# Reshaping a minibinder for a DUF7674 domain

The target is a DUF7674 domain-containing protein from Rhodobacterales: MELSEEISQCLGAFPEIEEFYSREEFLAATSFGNYVFFEDYFTEFVEEYGKSEYFFQRVGMFIETMATSKNVDTRNLAEIGVLEGLVNRRVDGVAAFLGQHSNKLLMNAFQRTKFDKEVWLRFQR

The starting design is an 87-residue minibinder: MSKLEELVKALKELKKVIKKYMSSNSEPYAKKLVSYINFVLKSKDVEKKLSSSISRISKTIKKAYEEAKEKGNKKLAKELKKYIKEF

The target's site is mostly helical, with a hydrophobic patch at F32, Y35 and V36, another around I80, and acidic groups at E39, D40, D73 and E84. The binder meets it with helices 2 and 3. Nothing here is measured: every structure and every effect on binding comes from a model.

All substitutions are in the binder. Each variant is built on and compared with the incumbent, the best design so far.

## 1. Do P28M and R56Y tend to improve or spoil binding?

They are predicted to spoil it badly. Binder P28, in helix 2, rests against target N76 and I80, while R56, in helix 3, forms a salt bridge with target D40. The variant cannot be placed reliably. Methionine may fit proline's compact space poorly, and tyrosine lacks arginine's charge.

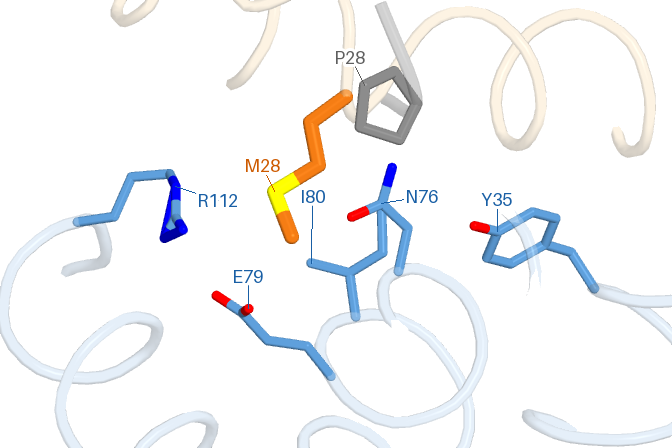
P28M beside target N76 and I80, with the old side chain gray, the new one orange and target residues blue. Throughout, dashed lines are the polar contacts of just the one model drawn; the text counts only contacts that most of the models share.

## 2. Are Y29V and F39I harmful or helpful?

Very harmful, the model suggests. In helix 2, binder Y29 lies against target I80, E84 and R112 and hydrogen-bonds to E84; binder F39 meets target F32, V36 and Y41. No dependable binding position emerges. Short, branched side chains probably cannot cover the same surface as these rings.

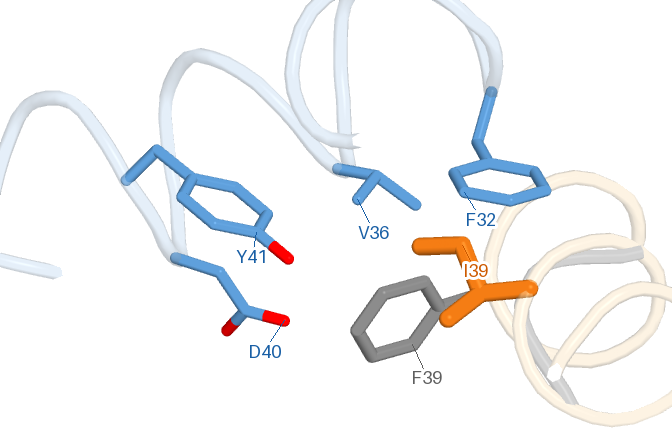
F39I laid onto the earlier pose, near target F32, V36 and Y41.

## 3. Do P28M, Y29K and R56S compromise binding relative to the incumbent?

Yes, severely, by prediction. The variant alters both binder residues touching target I80 and removes the charge paired with target D40. Its placement is uncertain. Lysine might pair with target E84, but it offers no flat ring and could be repelled by target R112.

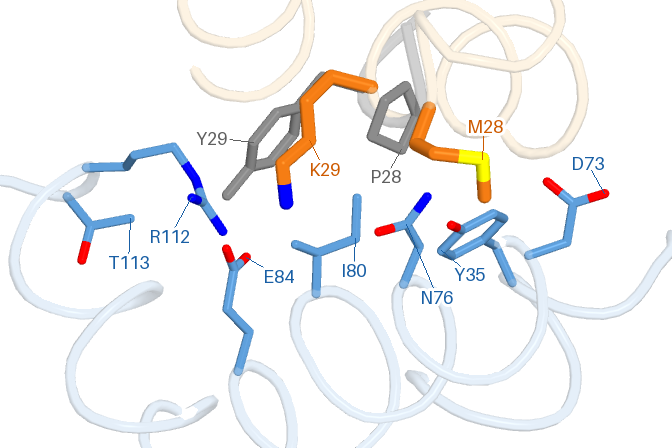
Y29K and P28M laid onto the earlier pose, near target I80, E84 and R112.

## 4. Can Y36I and K63F be regarded as beneficial?

Yes, the computed benefit is large. Binder Y36, in helix 2, lay against target V36 and D40 and hydrogen-bonded to E39 and D40; isoleucine only grazes V36. In helix 3, F63 trades lysine's salt bridge with target E84 for contact with target R112 and T113. Binder S35 also gains hydrogen bonds to the backbone of target F32 and V36.

Removing tyrosine's bulk may let helix 2 settle closer, and an aromatic ring can suit arginine's flat face. Their separate effects are unknown. Both substitutions enter the incumbent.

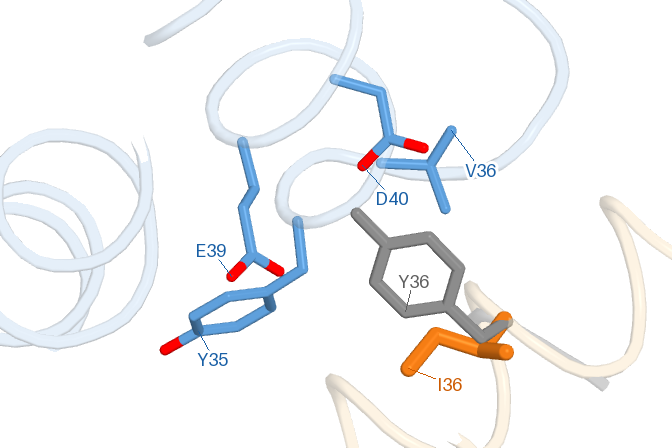
Y36I beside target V36, E39 and D40.

## 5. Are S35A and I36M bad news for binding?

Yes, predicted binding suffers. Without its hydroxyl, binder position 35 loses the hydrogen bonds to the backbone of target F32 and V36 and merely brushes the surface. M36 finds no lasting contact, though binder F39 gains one with target D40. The missing hydroxyl is a plausible cause, but it is not tested alone.

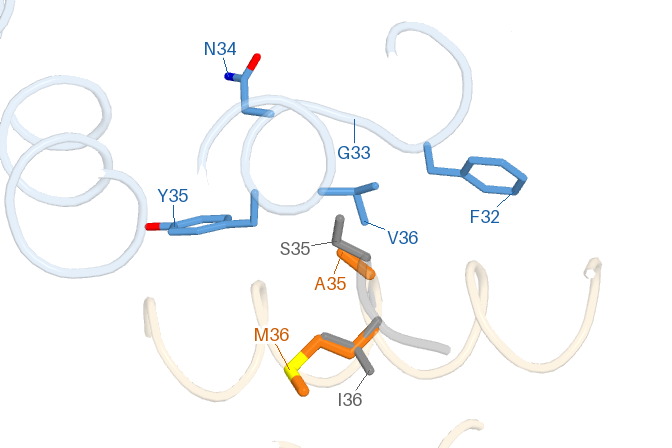
S35A and I36M near target F32, Y35 and V36.

## 6. Do E5K, S26E and F39L tend to improve or spoil binding?

They are expected to spoil it greatly, and the model finds no trustworthy arrangement. Binder E5, in helix 1, and S26, in a loop, had no consistent target contact. Leucine removes the ring that met target F32, V36 and Y41, which may matter, although the charge changes could also contribute.

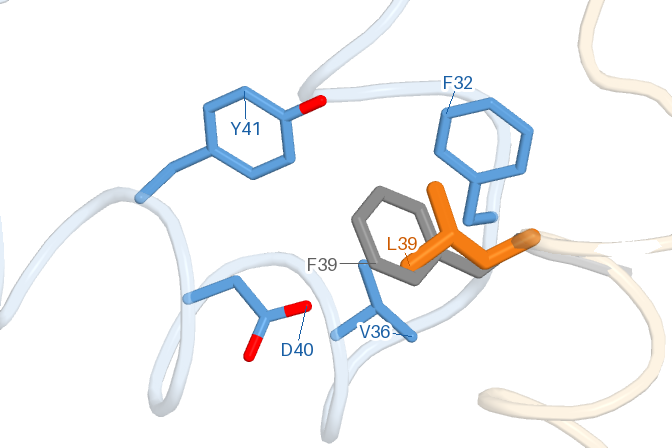
F39L beside target F32, V36 and Y41.

## 7. Are P28M, K44H and R56Y harmful or helpful?

Very harmful, according to the prediction. Binder loop residue K44 had no regular partner, but P28 touched target N76 and I80, and R56 now bridged both E39 and D40 of the target. As in the first variant, placement is unreliable, which casts suspicion on the shared P28M and R56Y pair.

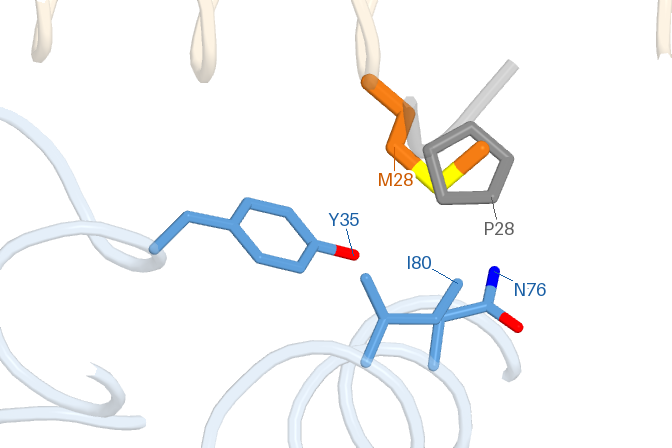
P28M laid onto the earlier pose, near target Y35, N76 and I80.

## 8. Do K32R, F39L and R56M compromise binding?

Yes, the modelled loss is large, with no clear binding position. Binder K32, in helix 2, lies along target Y35, forms salt bridges with E39 and E84, and hydrogen-bonds to the I80 backbone. Arginine keeps the charge but may not fit. The loss of binder F39's ring or R56's charge could equally explain the result.

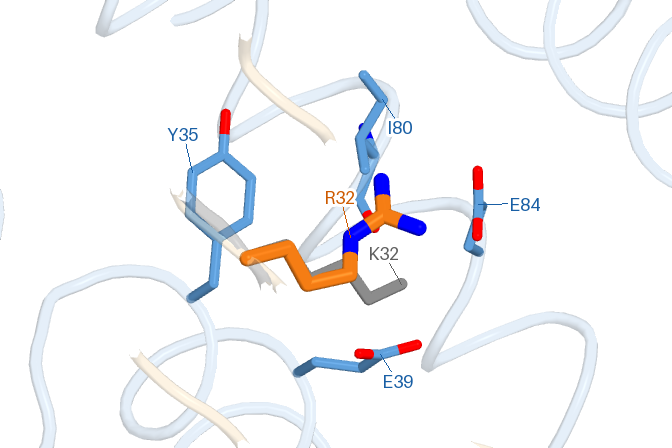
K32R laid onto the earlier pose, among target Y35, E39, I80 and E84.

## 9. Can K42Y, K44V and R56H be regarded as beneficial?

No, they are predicted to be strongly detrimental. Binder K42, in helix 2, touched target F32 and hydrogen-bonded to the S31 backbone, while K44 had no stable contact. The new contacts cannot be established. Histidine, shorter than arginine and mostly neutral, is probably a poor partner for target E39 and D40.

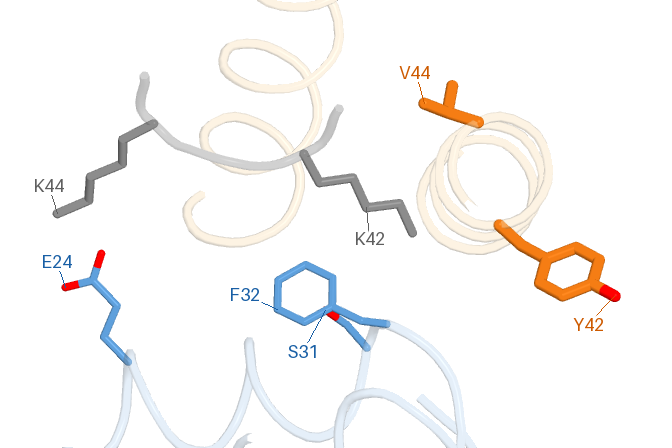
K42Y and K44V laid onto the earlier pose, near target S31 and F32.

## 10. Are P28A and Y29G bad news for binding?

Yes, computed binding falls sharply. Binder A28 keeps target N76 but loses I80. G29 only skims I80, giving up tyrosine's contact with target R112 and its hydrogen bonds to E84 and R112. Binder F63 now touches target I80, and binder F39 touches target D40, without making up the loss. The smaller residues probably leave I80 poorly covered, and glycine may loosen the helix.

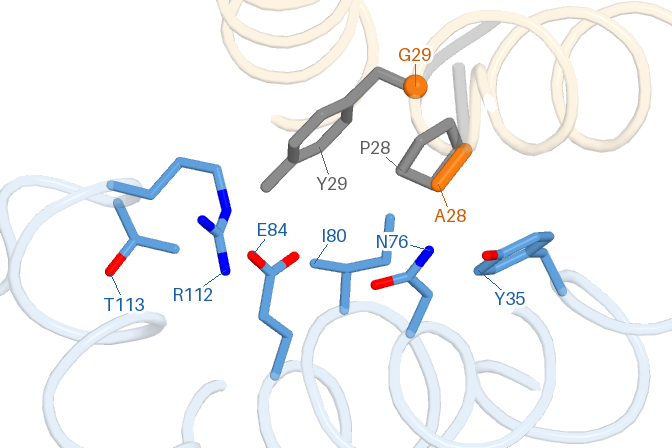
P28A and Y29G near target N76, I80, E84 and R112.

## 11. Do K32R, S35K and R56K tend to improve or spoil binding?

The model has them spoiling it badly and cannot settle on a position. Binder positions 32 and 56 stay positive, but their reach toward the target's acids changes. K35 puts a long chain where serine bonded to the backbone of target F32 and V36, so crowding is plausible.

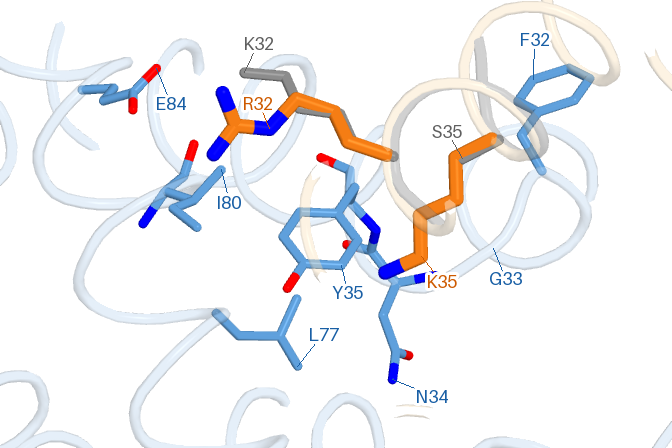
K32R and S35K laid onto the earlier pose, near target F32, Y35 and E84.

## 12. Are L4E, V34I and V46P harmful or helpful?

Helpful, by prediction. These binder positions, in helices 1, 2 and 3 respectively, make no sustained target contact before or after. Binder N38 does gain contact with target F32. A subtle adjustment of the fold is possible, but the contacts do not explain how the gain arises. All three substitutions join the incumbent.

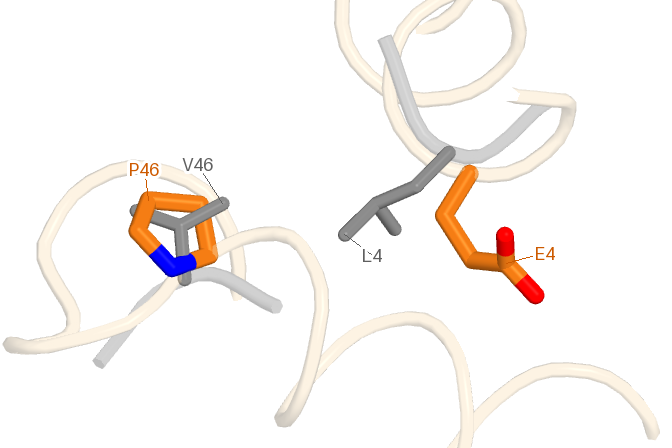
L4E and V46P, with no target residue close enough to be drawn.

## 13. Do N38D and R56E compromise binding?

Yes, the expected loss is severe, and placement becomes doubtful. D38 adds a charge where binder N38, in helix 2, touched target F32. E56 replaces arginine's salt bridges to target E39 and D40 with a negative group that would likely repel them.

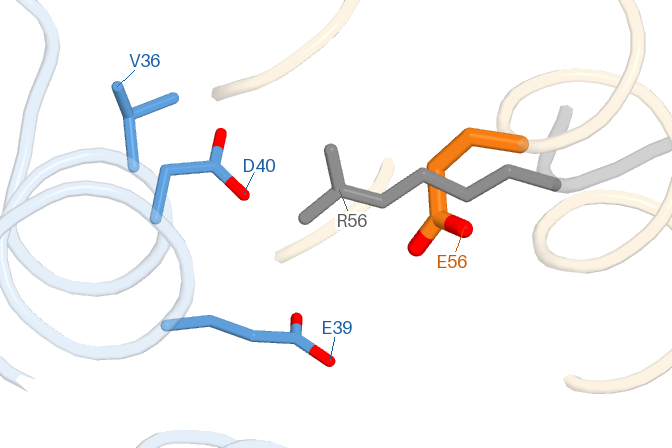
R56E beside target V36, E39 and D40.

## 14. Can K31Q and F39H be regarded as beneficial?

No, they are predicted to be roughly inconsequential. Binder Q31, in helix 2, still touches target Y35 but loses the salt bridge to D73, and binder K32 loses its hydrogen bond to the target's I80 backbone. H39 retains contact with target F32 and V36, suggesting that a flat ring matters more here than hydrophobicity alone. The incumbent stays.

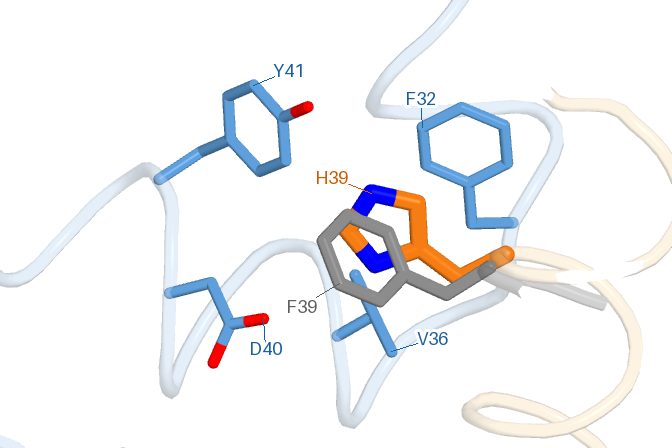
F39H beside target F32 and V36.

## 15. Are Y29F, K42Y and F63W bad news for binding?

No, predicted binding is about unchanged. Binder F29 keeps contact with target I80 and R112 without tyrosine's hydrogen bonds. Y42 keeps target F32 but loses the S31 backbone bond, and W63 keeps target R112 but loses T113. Surface coverage seems to count for more than these hydrogen bonds. The incumbent is retained.

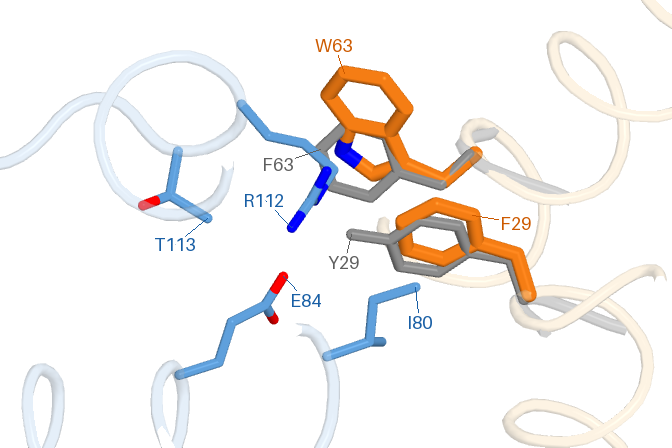
Y29F and F63W near target I80, R112 and T113.

## 16. Do S35F, N38D and R56S tend to improve or spoil binding?

They greatly spoil it in the model, leaving no credible placement. Binder S35 sat against target Y35 and bonded to the nearby backbone, where phenylalanine may be too large. D38 again brings charge beside target F32, and S56 cannot form salt bridges with target E39 and D40.

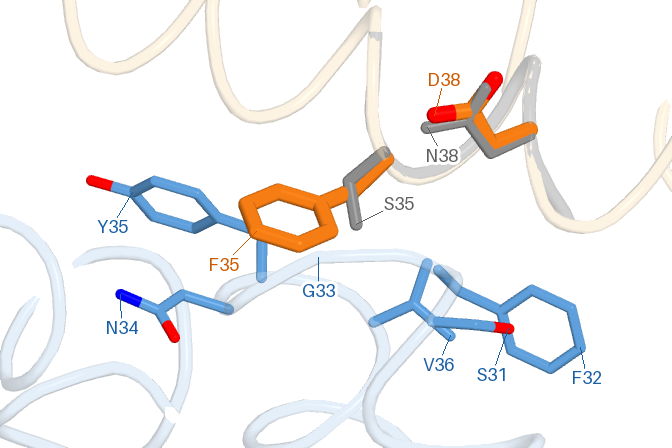
S35F and N38D laid onto the earlier pose, near target F32, Y35 and V36.

## 17. Are R56I and F63Q harmful or helpful?

Very harmful, as computed. Binder I56 touches target Y35 and V36 instead of pairing with E39 and D40, while Q63 loses target R112 and T113. The binder shifts: its P28 now meets target R112, and its Y29 loses the hydrogen bond to that residue. Helix 3 appears to have lost its anchors.

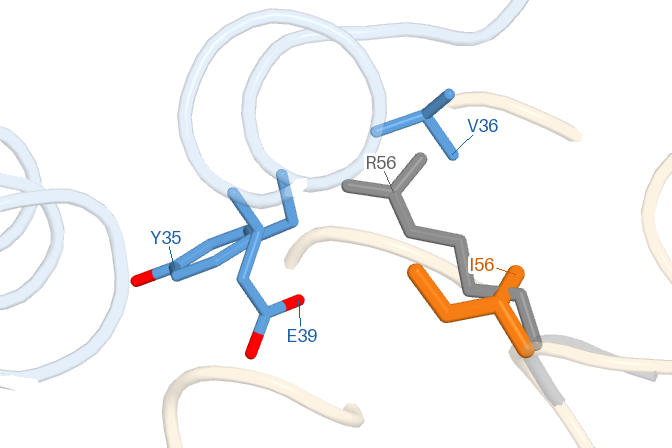
R56I near target Y35, V36 and E39, with the old binder laid onto the new pose.

## The resulting design

Variant 12 is the best overall, carrying L4E, V34I, Y36I, V46P and K63F: MSKEEELVKALKELKKVIKKYMSSNSEPYAKKLISIINFVLKSKDPEKKLSSSISRISKTIKFAYEEAKEKGNKKLAKELKKYIKEF

It is predicted to bind far better than the start, with a confidently modelled interface in which binder S26 also hydrogen-bonds to target D73 and N76.

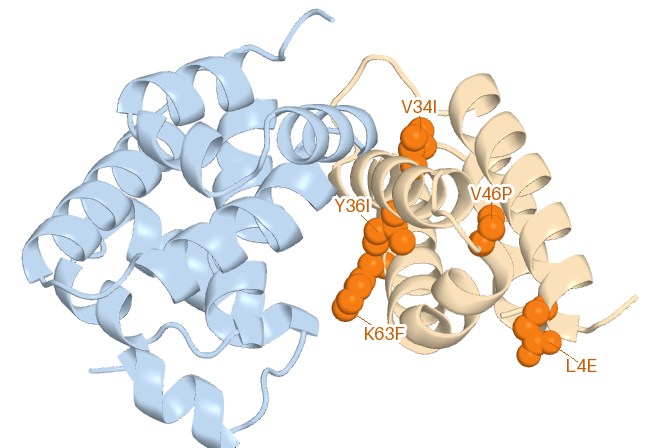
The final complex, with the target pale blue, the binder pale orange and side chains that differ from the start as orange spheres.

## What does this target want from a binder?

The predictions favor flat rings at binder position 29, against target I80 and R112; at 39, against target F32 and V36; and at 63, against target R112. They also favor compact P28 beside target I80, and the small hydroxyl of S35 against the target's backbone. Isoleucine at 36 is favored together with F63.

Positive charge appears to suit the target's acids, with binder K32 bridging E39 and E84, and binder R56 bridging E39 and D40. Every variant replacing R56 fares far worse, even with lysine, though each carries other substitutions. Binder positions 31 and 42 look more forgiving.

The predictions argue against removing the rings, enlarging positions 28 or 35, and placing acids at 38 or 56. Because substitutions always come in groups, each of these preferences remains an inference.